Minibinder edits against an N-acetyltransferase domain-containing protein

A loop histidine, able both to pack against side chains and to hydrogen bond with them, stood out in the binding site on this N-acetyltransferase domain-containing protein. The site also took in a partly nonpolar helix face and loops rich in aspartate.

Target sequence: MEFKTQRLLPRLRTLADLDDSYVLDQQPGVLDHVQGHWQDPIAHRAFIHQRTVQDYGEGLGYWVISLASQPEQFLGWVLLIPVDAVGPDIEIGWRLLPQTWGQGIATEAAKALLNHAFENLRLERVIADIHPDNLRSKGVARKIGLMNTHQRLDGYERFAIDQARFFSI

Starting binder, 70 residues: MTERFLRFFARSMEALREYAKTEDLEAYLREEERVVAEAADPEEAAFFAERFQFYLERYERRRKVLEEGR

A model of the two together, with the target as the first chain:
């Protein structure tokens, strides 16, 4: 499943992207607001591997992001999967190299994925659970139309957008 | 090895999925026992056990909050 934007060429993540995904997680600031046990490189790589090969259902998964002008240059990824791989909620998420921040790349990629979620998959709603201090990610969520639900889940704030709102904006 | 961690992540996620459907705690704990038994050493066993417990607790906390917000 592919979708294109003005500048970006998203494609489904494969095992060829494992090393780049791992290196992304090593960058300063990238995991600051993400819970996990990232200290063991073997477990960390295995987690990325499993999340890459897992069948989430039709049209769901992880997409690697690159510039259309430089399709081999990994910039990060976006995801649309069941929360914690079990659902029932479907989450949208993004993780990009620090050198891309502040250029609207996350917003552009996430918007395209949100269009896919509602137009192609006809999901009823999509959520993002974002750490309160992760101001950059909260900004992206608001720019793509998610609203803060004011629910706190394990220290995260839940943002959401339903089908009706998506098609009205 | 990488294969043990891959099996761990796959089986723990499937165990949580089944728990979300059935609320059968005994089945979840039995799967945890089987997976932990495959660990190569006590540190790996502790990691697997901690992750099973974390996933279950997170699921239950999240479910409770969402029920209260409805």

All structures and outcomes here came from computation, and no affinity was measured.

In the starting model, binder helix 1 laid F5, L6 and F9 against the target helix spanning I42 to Q50, while M13, L16 and R17 met target A85 and V86. On binder helix 3, F47 and R51 touched the histidine, target H37. Binder R58, R61 and R62 paired with target D84 or D154, and binder V65 and L66 rested on target L153. Each mutant was made from the best design so far, the parent, and compared with it. All edits were to the binder.

R62Y left predicted affinity about level, and was not kept. The arginine had formed a salt bridge with target D84 while lying near the like charge of target R158. Tyrosine instead packed against target P88, D89, L153 and R158 and hydrogen bonded to D89, but binder V65 and L66 lost touch with L153. Gains and losses may have cancelled.

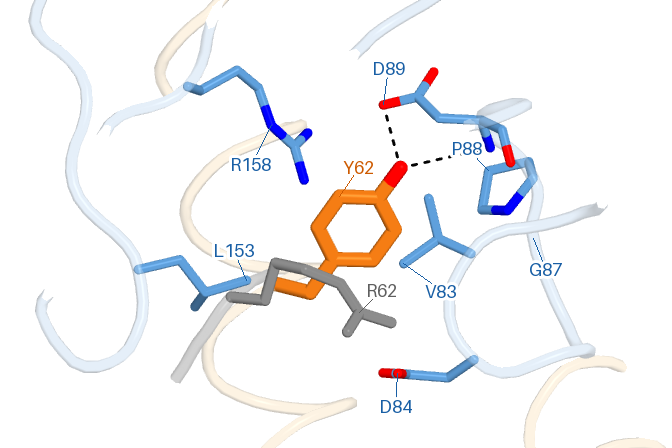
R62Y near target D84, P88, D89, L153 and R158, with the old side chain gray, the new one orange and target residues blue. In every panel, a dashed line is a polar contact in that particular model; the text follows the consensus of the predictions, so the two can differ.

With F9Q, predicted affinity fell. The phenylalanine had lain against target A46, F47 and Q50, and the mutant could not be placed reliably. A polar amide was probably a poor substitute for a ring on this largely nonpolar patch.

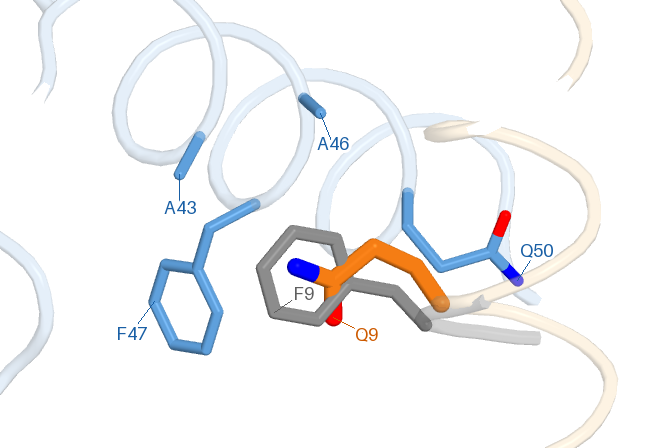
F9Q beside target A43, A46, F47 and Q50.

Computed binding went down for M13I/R58L. Binder M13 had touched target A85, and R58 had formed a salt bridge with target D84. No dependable pose emerged. Losing the charge was a plausible cause, though the branched isoleucine could also have contributed.

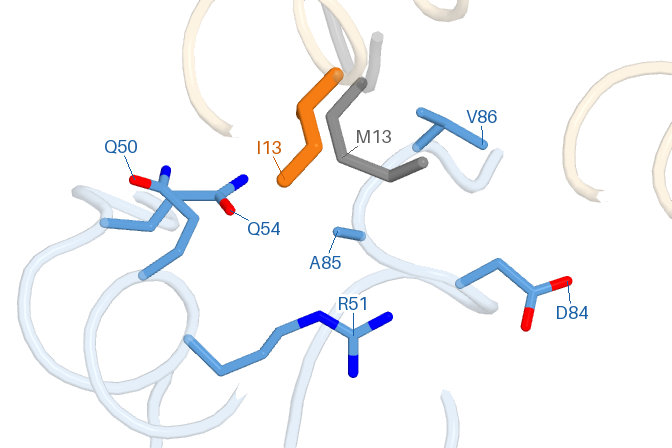
M13I with target Q50, A85 and V86.

R58N, made alone, decreased predicted affinity. The new contacts were uncertain, but a short, neutral asparagine could not reproduce the salt bridge to target D84. This suggested that the acidic loops favored arginine's charge, its reach, or both.

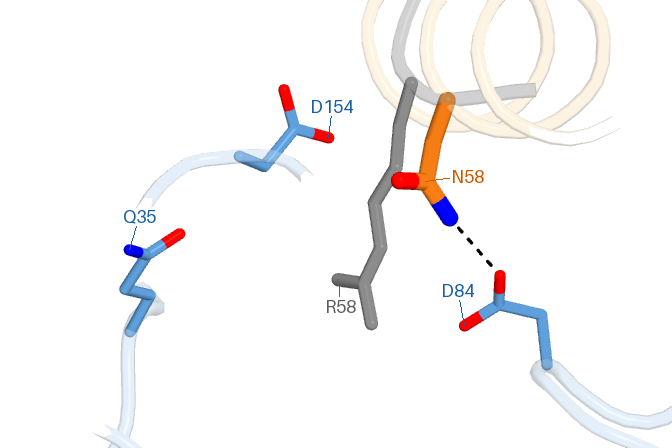
R58N near target Q35, D84 and D154.

Predicted affinity fell with F9L/E50Y/R58F, and the binder's placement was unclear. The edits removed the ring facing the target helix and the charge facing target D84, and enlarged a residue that had only grazed target H37. Their separate effects were unknown.

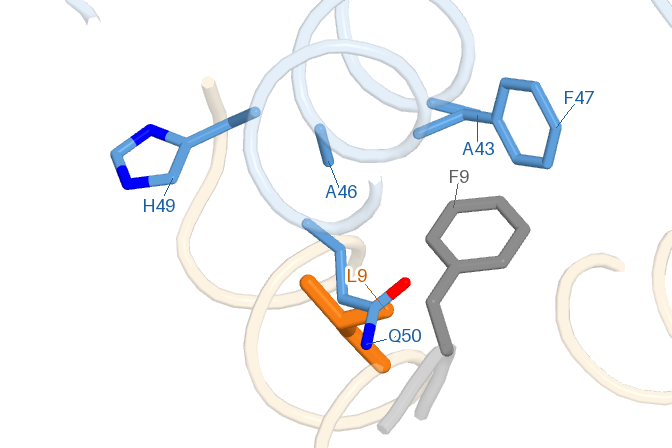
F9L, overlaid on the parent's pose, with target A46, F47 and Q50.

For R17L/F47N, computed binding went down. Binder R17 had hydrogen bonded to the backbone of target A85, and binder F47 had packed against target H37 and A43. A leucine side chain cannot donate that bond, and asparagine offers little nonpolar surface, but without a trustworthy model neither loss could be singled out.

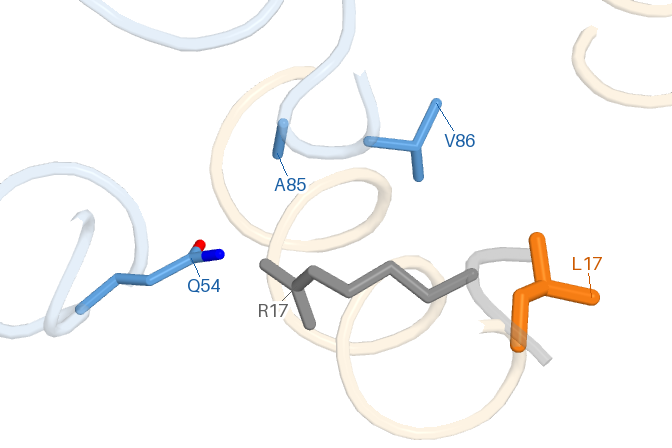
R17L, overlaid on the parent's pose, with target Q54, A85 and V86.

R58E/V65L decreased predicted affinity and gave no reliable structure. Glutamate put a negative charge where arginine had met target D84 and D154, so repulsion seemed likely. The milder change beside target L153 could not be judged separately.

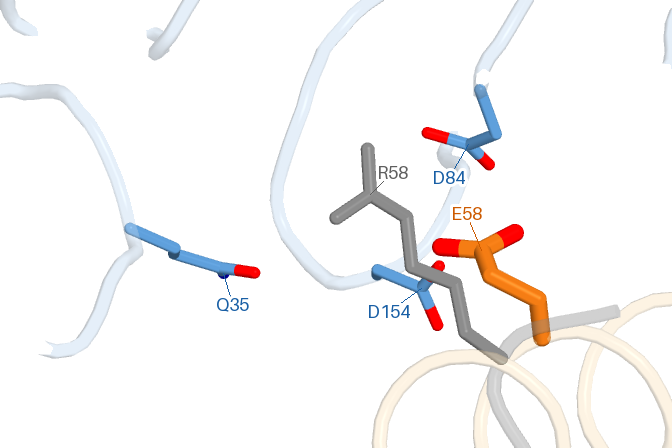
R58E, overlaid on the parent's pose, with target Q35, D84 and D154.

With L16Y/F47W/R62N, predicted affinity fell. Bulkier side chains replaced those touching target V86, H37 and A43, and the salt bridge from binder R62 to target D84 was removed. Crowding or lost charge might have been responsible, but the pose was too uncertain to tell.

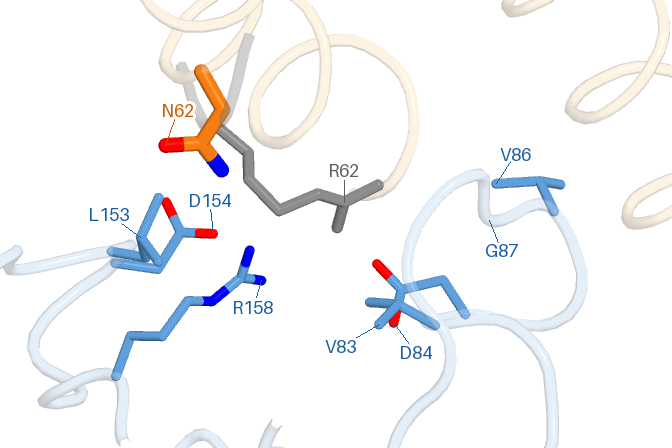
R62N, overlaid on the parent's pose, with target D84, L153 and R158.

L66Y made predicted affinity rise sharply, and this mutant became the parent. Near the end of helix 3, leucine had touched target L153, whereas tyrosine lay against target P88 and D89. Aromatic rings often pack well on proline, which may explain the gain. Elsewhere, binder Y59 reached target V86 and binder R17 bonded to the backbone of target D55, while binder R58 stopped packing against target D154.

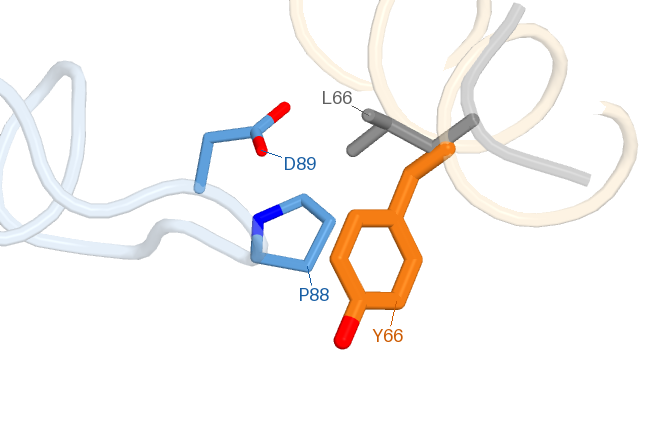
L66Y beside target P88 and D89, with the earlier binder overlaid on the mutant's pose.

Computed binding went down steeply with R51L. Binder R51 had both packed against target H37 and hydrogen bonded to it. The mutant had no credible placement, but a short, nonpolar leucine could not supply that bond, and the size of the drop suggested an important anchor.

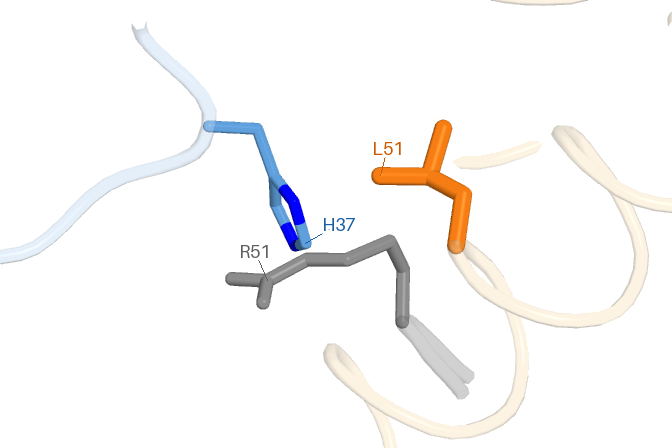
R51L next to target H37.

F9Y/R17Q/V65M increased predicted affinity, and all three edits were carried forward. Tyrosine kept a ring against target A46, F47 and Q50. Glutamine held the backbone bond to target A85, gave up the one to D55 and packed against V86. Methionine settled onto target Q151, L153 and R158, which valine had only brushed. Binder A20 also met target V86, and binder R62 bonded to the backbone of target G87. No single edit could be credited.

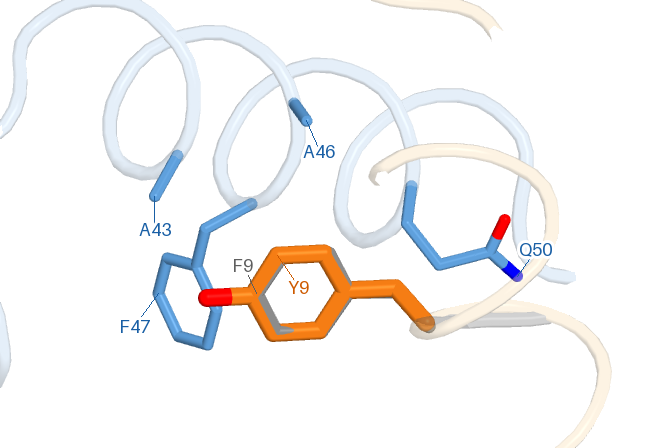
F9Y with target A43, A46, F47 and Q50.

Predicted affinity fell sharply for Y9K/L16Y, and the complex could not be modelled with confidence. Lysine put a charge in place of the ring on the target helix, while tyrosine added bulk at target V86. The result fitted a preference for an aromatic residue at binder position 9, although L16Y had also appeared in an earlier unfavorable mutant.

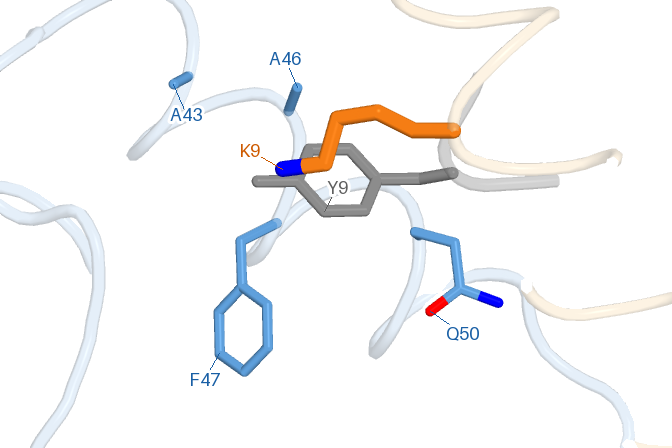
Y9K facing target A43, A46, F47 and Q50.

M65L left computed binding essentially unchanged, so the parent kept methionine. Leucine still touched target Q151 and R158 but no longer L153, suggesting that this particular contact added little.

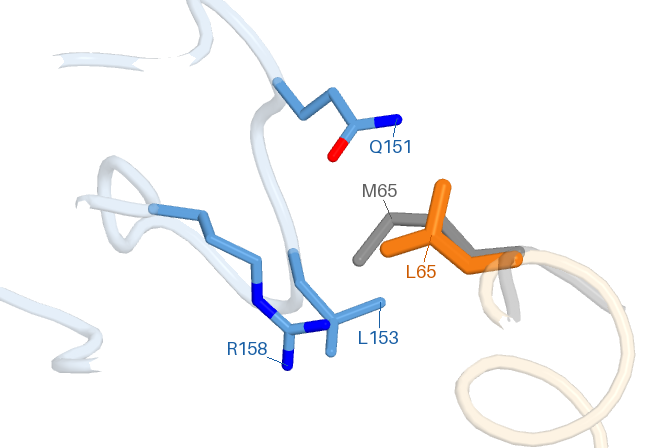
M65L beside target Q151, L153 and R158.

With A10I, predicted affinity rose, giving a new parent. Alanine had scarcely reached target Q50, and the larger isoleucine packed against it. Binder M1, F5 and M13 gained contacts with target I42, A46 and Q50, respectively. A closer fit along helix 1 may have outweighed the loss of binder Q17's bond to target A85 and of some packing by binder R51 and R62.

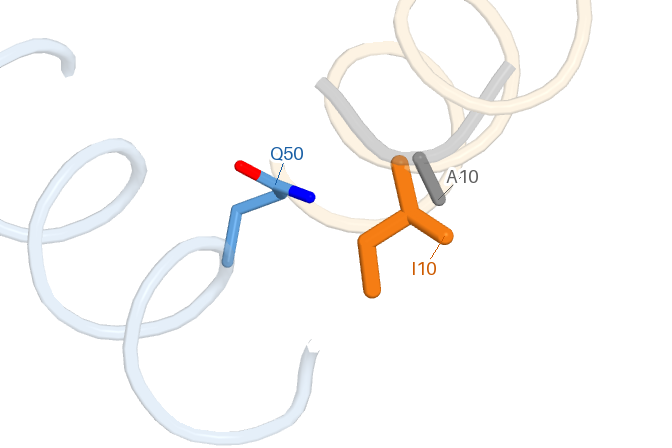
A10I next to target Q50.

Computed binding went up with M1V/F54E, and both edits were kept. At the binder's N terminus, valine gave up methionine's contacts with target I42, R45 and A46. On helix 3, glutamate hydrogen bonded to target H37, where phenylalanine had made no lasting contact. Other packing shifted too: binder T2 gained target I42, for example, while binder I10 lost target Q50. The new bond was a plausible source of the gain, but neither edit was tried alone.

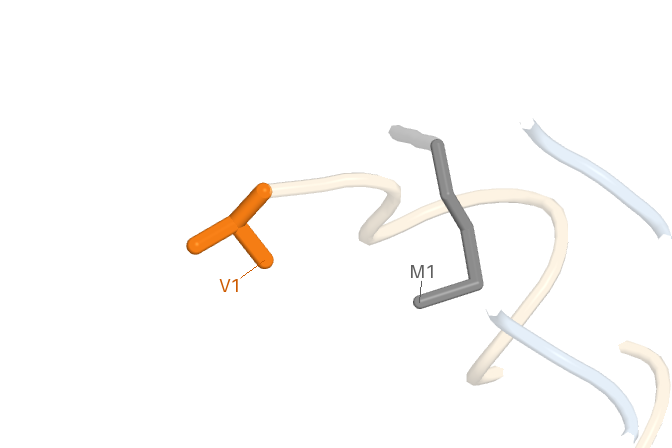
M1V, with the earlier binder overlaid on the mutant's pose and no target residue near enough to draw.

E54Q decreased predicted affinity, so glutamate stayed. Although similar in size, glutamine lost the hydrogen bond and only skimmed target H37, and binder T2 came away from target I42. The carboxylate appeared to be the better partner for the histidine, supporting a role for F54E in the previous gain.

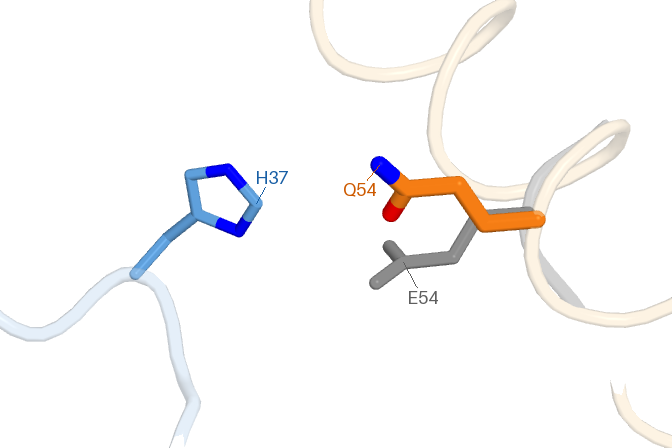
E54Q beside target H37.

The best design overall carried M1V/F9Y/A10I/R17Q/F54E/V65M/L66Y. Its predicted affinity was far above that of the starting binder, and its interface was modelled with confidence.

Final sequence: VTERFLRFYIRSMEALQEYAKTEDLEAYLREEERVVAEAADPEEAAFFAERFQEYLERYERRRKMYEEGR

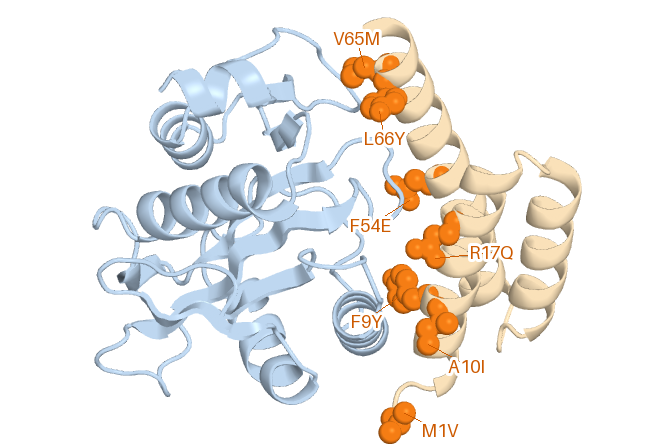
The whole final complex, with the target pale blue, the binder pale orange and side chains that differ from the start as orange spheres.

Against the target helix, the predictions favored an aromatic ring at binder position 9 amid nonpolar neighbors. They also preferred isoleucine to alanine at position 10, although its direct contact did not persist. Target H37 was best served by hydrogen bonding partners, arginine at binder position 51 and glutamate at 54, with binder F47 packed alongside.

At the acidic loops, the predictions favored arginine at binder position 58, accompanied in the model by salt bridges from R61 and R62, though tyrosine was tolerated at 62. Methionine or leucine suited binder position 65, and tyrosine at 66, against target P88 and D89, gave the clearest predicted gain from a single edit. The changes to avoid were removing the ring at binder position 9, replacing the arginines at 51 or 58, and neutralizing the glutamate at 54.